Nanobody design against ferrous iron transport protein A

The target was ferrous iron transport protein A (FeoA) from Lachnospiraceae, a small component of a bacterial iron uptake system.

Target sequence: MESLSNARRGETCTIKWMFGSPVHLAWMDELHMRPGSQVTVIQNTMGSLIVGVDGRRLAVSRDAADQIKY

Starting nanobody sequence: QVQLVESGGGLAKPGGSLRLSCVATGTTHSINQMGWYRQAPGKDRELVAEIGSGGSTKYADSVKGRFTISRDDAKNAVYLQMSDLKSEDTAVYYCNIDILFSSGGWVMAADYWGQGTRVTVSS

Backbone model:
């Protein structure tokens, strides 16, 4: 099990779980980031990731990506 | 659920004008960048105009001087005033916005697209 922040460009990750405040979890759910979601890593740079989820591109800060496990 | 509602497309004659509108509903989050893209049959989607939260604008060369983008943050809306329309402006026009979800150093941002509104310019 790894944090999304460690995923490499081109990987498709299936989320196992997320942790965080109720607000962060609600925002993740609004963006379709849920256990079982497939996340494709488009880019992983120093401070953030660009990922594909359910046909949408998301920019994800390292702090947010650290809360997402796959 | 965030939805983008586009309006203002339709038929126009060369030299005519149309005003496109796009309103984002279903969010209380900040909107960063807003813009308009278009796709003509058999062509790739291309940028027409974009406007940042600070008001800076960028236009495709083919529309400079004829189109004006504006935004109204109180309504979560972006507009495209199209003047001096030409047949090559015929396309489906798509609204695009970026929504920010942030709390301190925790940030996620997502782009959203409208369903498209058709603009046809013909004599």
């Amino acid at each position: 099990m790894e944090s999304l922040s460690n995923a490499r460009r081109g990987e498709t990750c299936t989320i196992k779980w997320m942790f965080g405040s109720p607000v962060h979890l609600a925002w993740m759910d609004e963006l379709h980031m849920r256990p079982g979601s497939q996340v494709t890593v488009i880019q992983n740079t120093m401070g953030s990731l660009i990922v594909g989820v359910d046909g949408r591109r998301l920019a994800v800060s390292r702090d947010a990506a650290d809360q997402i496990k796959y | 659920q965030v939805q983008l509602v586009e309006s203002g497309g339709g038929l126009a004659k060369p030299g005519g004008s149309l005003r496109l509108s796009c309103v984002a509903t279903g969010t209380t989050h900040s909107i960063n960048q807003m813009g308009w893209y278009r796709q003509a049959p058999g062509k790739d989607r291309e940028l027409v105009a974009e406007i940042g939260s600070g008001g800076s604008t960028k236009y495709a060369d083919s529309v400079k001087g004829r189109f004006t983008i504006s935004r109204d943050d109180a309504k979560n809306a972006v507009y495209l005033q199209m003047s001096d329309l030409k047949s090559e402006d015929t396309a489906v026009y798509y609204c695009n916005i970026d929504i920010l979800f942030s709390s301190g150093g925790w940030v996620m941002a997502a782009d959203y697209w409208g369903q498209g509104t058709r603009v046809t310019v013909s004599s």

The site comprised a helical patch (His24, Trp27, Met28, Glu30 and Leu31), a strand from Arg56 to Val60, a second helical patch (Asp63, Ala64 and Gln67) and the loop residues His32, Met33 and Ser61. The nanobody met it mainly through CDR3, with His29 of CDR1 resting against the target's Trp27. Residues are numbered sequentially along each chain, without an antibody numbering scheme.

All structures and binding effects here were computed rather than measured, and may be mistaken. Each candidate was made from and compared with the reference, the best design up to that point. Substitutions were in the nanobody's CDR3 unless stated otherwise.

The first candidate had arginine in place of Phe101 and methionine in place of Ser103, and was predicted to be strongly deleterious. Phe101 had lain against the target's Trp27, Glu30 and Leu31, and Ser103 against His24 and Trp27. The altered nanobody could not be placed reliably on the target. Putting a charge on a largely hydrophobic patch may have been costly, but the two effects could not be separated.

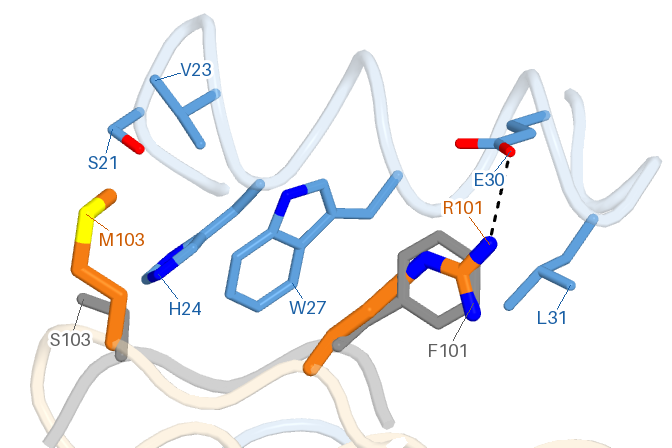
Arginine in place of Phe101 and methionine in place of Ser103 near the target's His24, Trp27, Glu30 and Leu31, with old side chains gray, new ones orange and target residues blue. These views use one predicted model apiece and draw its polar contacts as dashes; the discussion ignores those that don't recur across predictions.

Isoleucine in place of Phe101, on its own, was predicted to be highly deleterious too, and gave no dependable model of the complex. Hydrophobicity alone therefore seemed insufficient here. A flat ring probably covered the target's Trp27 and Leu31 in a way that a shorter, branched side chain could not.

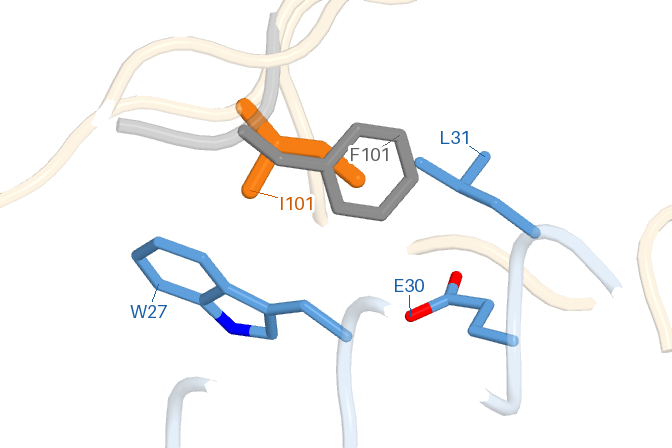
Isoleucine in place of Phe101, with the target's Trp27, Glu30 and Leu31.

Proline in place of Gly105, together with serine in place of Met108, was predicted to be severely deleterious. The backbone of Gly105 had hydrogen-bonded to the target's Ser61, while Met108 had nestled among Leu31, Met33 and Val60. The new binding arrangement was uncertain. Proline restricts the backbone and serine offers little nonpolar surface, so either could have been responsible.

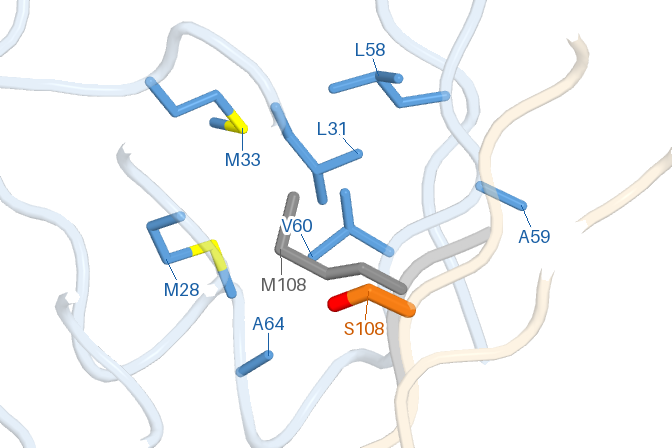
Serine in place of Met108, with the target's Met28, Leu31, Met33, Leu58, Val60 and Ala64.

With glutamate in place of Asp111, the predicted effect was beneficial. The backbone hydrogen bond to the target's Arg56 remained, and the new residue both leaned against Arg57 and made a hydrogen bond with it, backbone to backbone. The nanobody's Met108 also reached the target's Met28. The longer side chain may have let the loop settle closer to the strand, although no salt bridge appeared. This candidate became the reference.

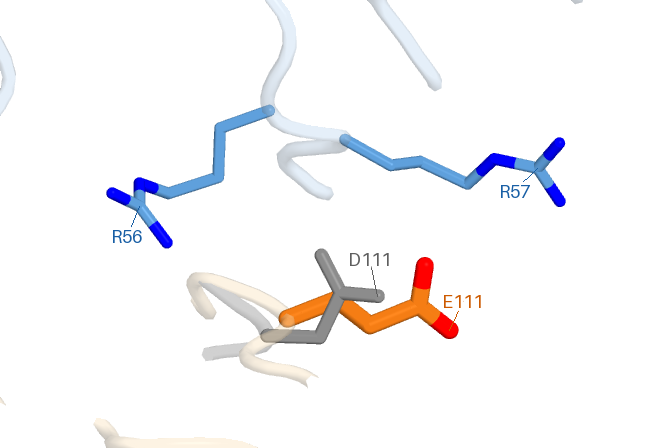
Glutamate in place of Asp111, with the target's Arg56 and Arg57.

Glycine in place of Ala110 was predicted to be strongly deleterious. The alanine had only grazed the target's Leu31, Arg56, Arg57 and Leu58, yet without its methyl group no credible complex emerged. Such light contact hardly explained the loss; glycine may have made the segment beside the target's strand too flexible.

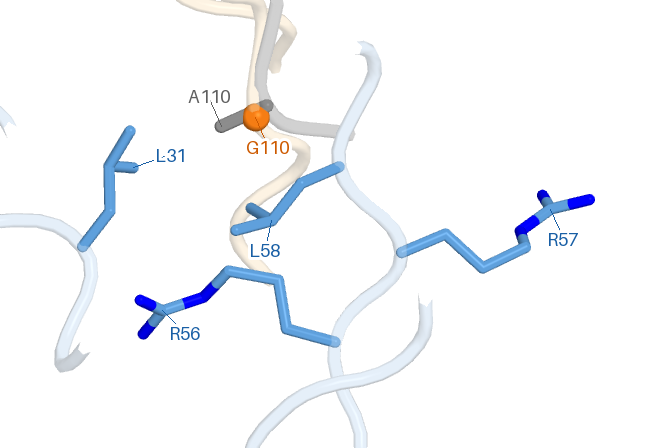
Glycine in place of Ala110, with the target's Leu31, Arg56, Arg57 and Leu58.

The next candidate, with phenylalanine in place of Tyr112, was predicted to be deleterious. Both rings rested against the target's Arg56, so the contacts did not account for the difference. The tyrosine hydroxyl presumably contributed something, perhaps by suiting the polar surroundings of the arginine.

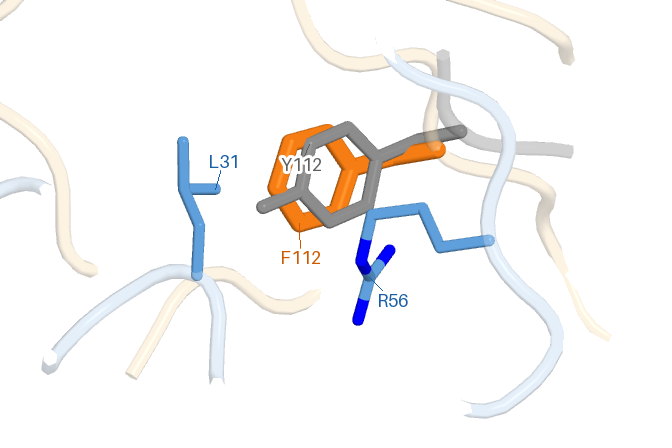
Phenylalanine in place of Tyr112, with the target's Leu31 and Arg56.

For phenylalanine in place of Ala110, the prediction was strongly deleterious, and the nanobody's position on the target was left unresolved. A ring may have been too bulky for the space between the target's Leu31 and its strand. Taken with the glycine result, this suggested a need for a small side chain that still restrained the backbone.

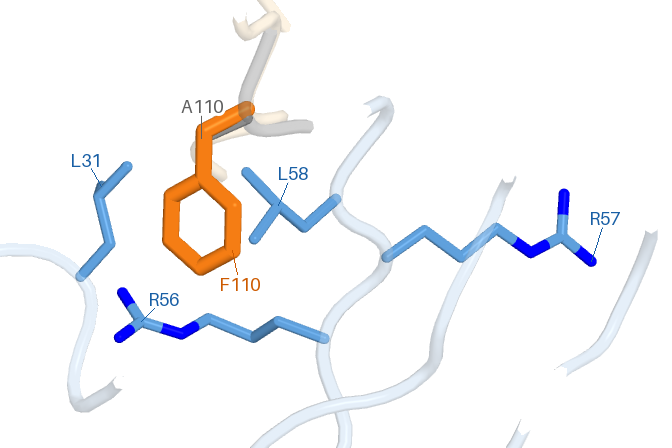
Phenylalanine in place of Ala110, with the target's Leu31, Arg56, Arg57 and Leu58.

Arginine in place of Ser102 and serine in place of Tyr112 were together predicted to be highly deleterious. Ser102 had merely brushed the target's Trp27, whereas Tyr112 had lain against Arg56. No trustworthy arrangement was found for the pair. Losing the tyrosine ring was a plausible cause, but the added arginine could also have interfered.

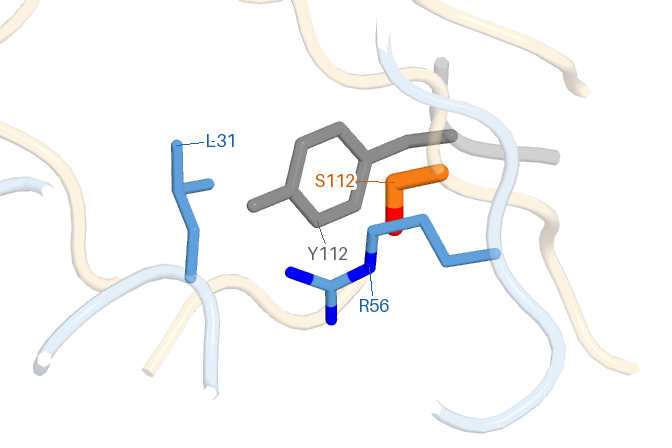
Serine in place of Tyr112, with the target's Leu31 and Arg56.

Arginine in place of Val107 was predicted to be beneficial. Before and after, this position hydrogen-bonded to the target's Ser61 through its backbone, and the arginine side chain added no contact. The interface thus offered no clear explanation, though a charged residue may suit a position facing solvent. The reference now carried Arg107 and Glu111.

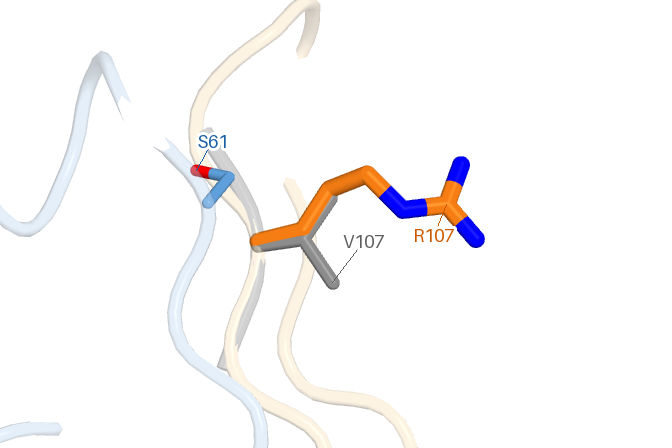
Arginine in place of Val107, with the target's Ser61.

A candidate combining leucine in place of Ser103 with histidine in place of Trp106 was predicted to be severely deleterious. Leucine touched the target's Trp27, as serine had. Trp106 had spanned His24, Trp27, Met28 and Ala64 and hydrogen-bonded to Gln67. Histidine instead sat against His24, Asp63, Ala64 and Gln67, bonding to the backbone of Asp63 but leaving Trp27 and Met28. The nanobody's Met108 gained Trp27 while losing Met33 and Ala64. Reduced hydrophobic coverage at position 106 was a likely factor, although the leucine's share was unknown.

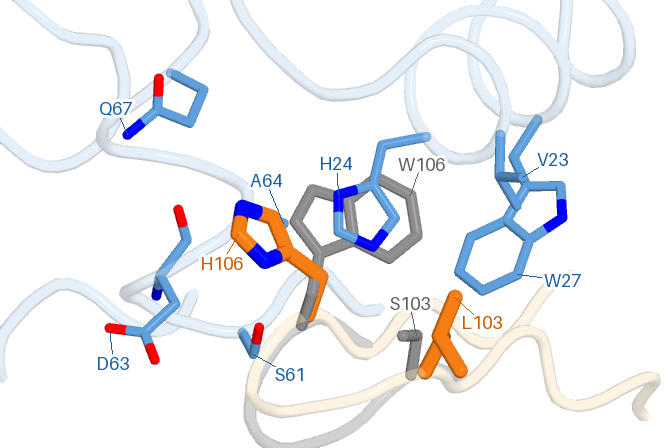
Histidine in place of Trp106 and leucine in place of Ser103, with the target's His24, Trp27, Asp63, Ala64 and Gln67.

Leucine in place of Trp106, paired with valine in place of Arg107, was predicted to be strongly deleterious. Leucine met the target's His24, Asp63 and Ala64, but gave up Trp27, Met28 and the hydrogen bond to Gln67. Valine kept the backbone bonds to Ser61, while the nanobody's Gly105 lost its own, and Met108 withdrew from Met28 and Met33. Restoring valine undid an earlier gain, so the leucine could not be assigned the whole loss.

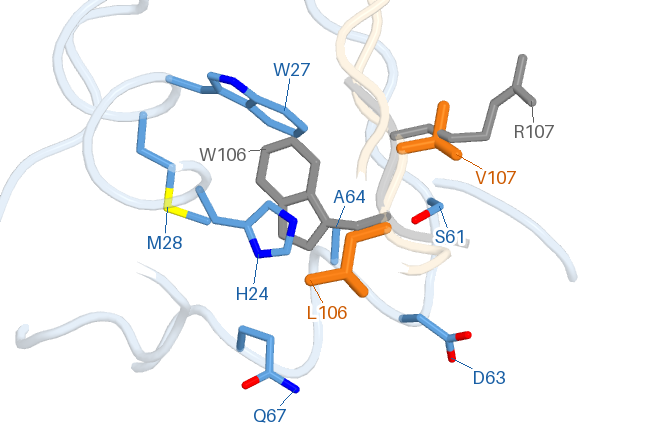
Leucine in place of Trp106 and valine in place of Arg107, with the target's His24, Trp27, Met28, Ser61, Asp63, Ala64 and Gln67.

Glutamine in place of both Trp106 and Ala110 was predicted to be highly deleterious, and the complex could not be modelled with confidence. One substitution removed a broad ring from between the target's helical patches, and the other put a longer polar group at an apparently tight position. Either might have sufficed.

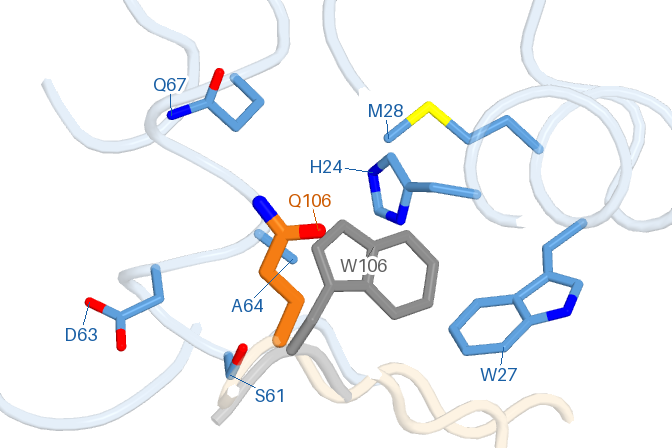
Glutamine in place of Trp106, with the target's His24, Trp27, Met28, Ala64 and Gln67.

When phenylalanine stood in place of Trp106, the effect was predicted to be neutral. The ring still reached the target's His24, Trp27, Met28 and Ala64, and touched Gln67 without hydrogen-bonding to it. The nanobody's Ala110 gained contact with Leu31, and Met108 lost Ala64. Aromatic coverage therefore appeared to matter more than the bond to Gln67. The reference kept its tryptophan.

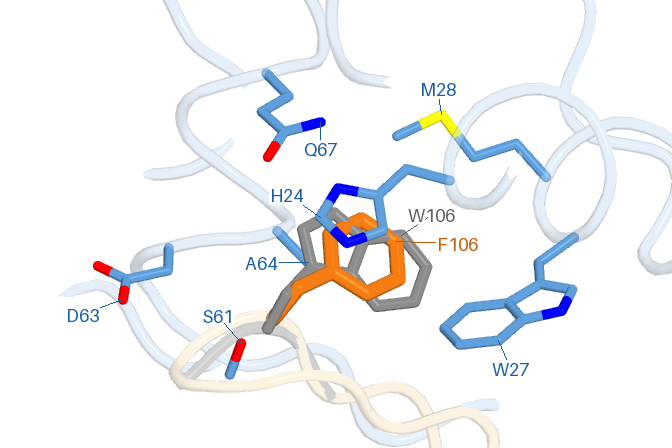
Phenylalanine in place of Trp106, with the target's His24, Trp27, Met28, Ala64 and Gln67.

Threonine in place of Gly105 and isoleucine in place of Ala109 were jointly predicted to be beneficial. Threonine preserved the backbone bond to the target's Ser61 and added a hydrogen bond to Asp63, which the nanobody's Trp106 now touched as well. Isoleucine kept alanine's backbone pairing with the target's Ala59. Both new residues are beta-branched and may have favored an extended conformation, though neither was tested alone. Both entered the reference.

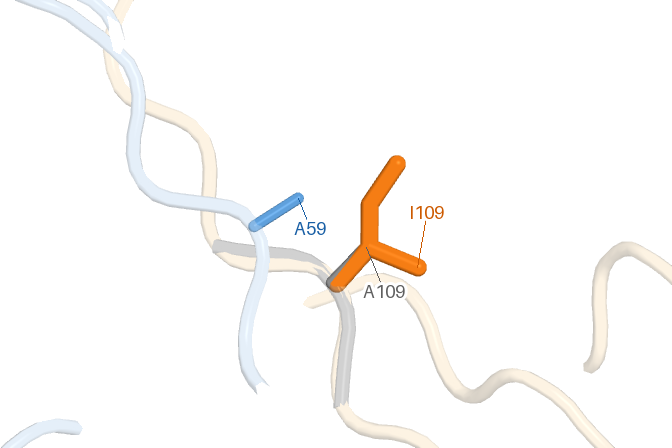
Isoleucine in place of Ala109, with the target's Ala59.

A candidate with glutamate in place of Asn32 in CDR1 and isoleucine in place of Met108 was predicted to be beneficial. Position 32 had no consistent contact with the target in either form. Isoleucine retained the target's Leu31, Val60 and Ala64 and exchanged Met33 for Leu58, shifting its contacts toward the strand. A snugger hydrophobic fit was plausible, but an indirect effect of the glutamate could not be excluded. Both were carried forward.

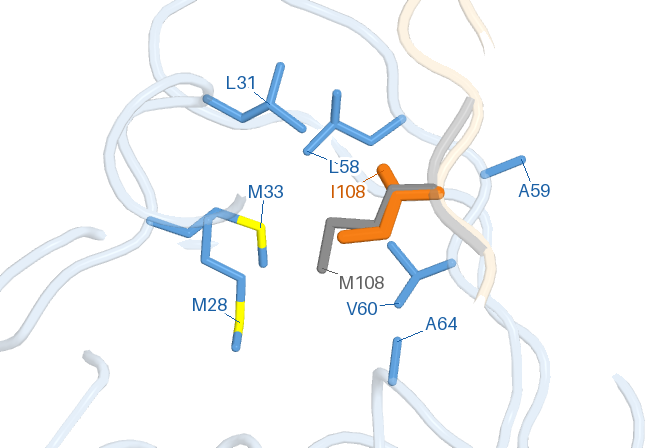
Isoleucine in place of Met108, with the target's Leu31, Met33, Leu58, Val60 and Ala64.

Asparagine in place of Trp106 was predicted to be deleterious. It stayed against the target's His24 and Ala64 and hydrogen-bonded to Gln67 and the backbone of Ala64, but lost Trp27, Met28, Asp63 and the tryptophan's hydrogen bond to His24. The nanobody's Thr105 came to rest on Asp63, while Ile108 lost Ala64. The polar contacts apparently could not make up for the missing ring, consistent with phenylalanine's neutral result. The reference was unchanged.

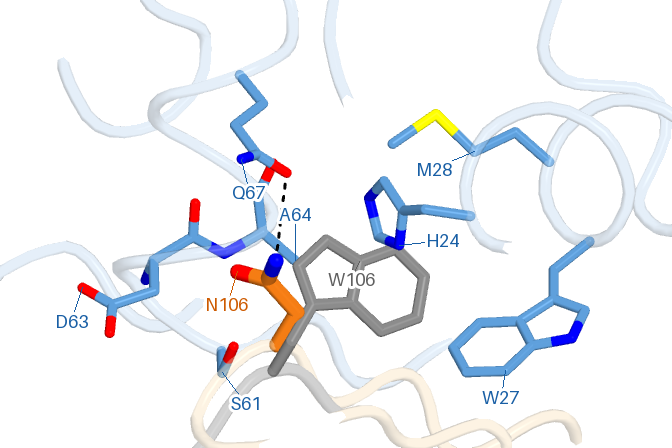
Asparagine in place of Trp106, with the target's His24, Trp27, Met28, Asp63, Ala64 and Gln67.

The best design overall thus differed from the start by Glu32, Thr105, Arg107, Ile108, Ile109 and Glu111. It was predicted to be far better than the starting nanobody, with a confidently modelled interface.

Final nanobody sequence: QVQLVESGGGLAKPGGSLRLSCVATGTTHSIEQMGWYRQAPGKDRELVAEIGSGGSTKYADSVKGRFTISRDDAKNAVYLQMSDLKSEDTAVYYCNIDILFSSGTWRIIAEYWGQGTRVTVSS

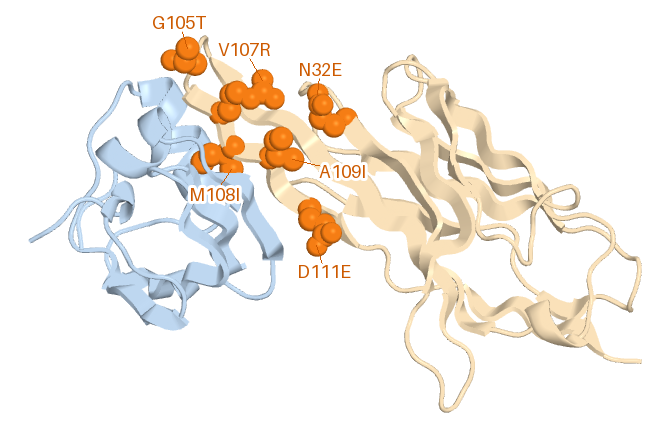
The whole final complex, with the target pale blue, the nanobody pale orange and side chains that differ from the start shown as orange spheres.

The predictions favored a CDR3 that paired its backbone with the target's Arg57, Ala59 and Ser61 while covering the neighboring hydrophobic surface. The preferred side chains were phenylalanine at nanobody position 101 against the target's Trp27 and Leu31, tryptophan or phenylalanine at 106 reaching Trp27 and Met28, alanine at 110, and tyrosine at 112 against Arg56. Arginine at 107 and glutamate at 111 each helped individually. Threonine at 105 beside the target's Asp63, isoleucine at 108 against Leu31, Leu58 and Val60, isoleucine at 109 and glutamate at 32 were supported only in pairs.

The predictions argued against giving up the ring at 101 or the large hydrophobic aromatic at 106, removing or greatly enlarging the side chain at 110, and dropping the hydroxyl at 112. Proline at 105, serine at 108, arginine at 102 and larger residues at 103 also warranted caution, though each appeared only alongside another suspect substitution.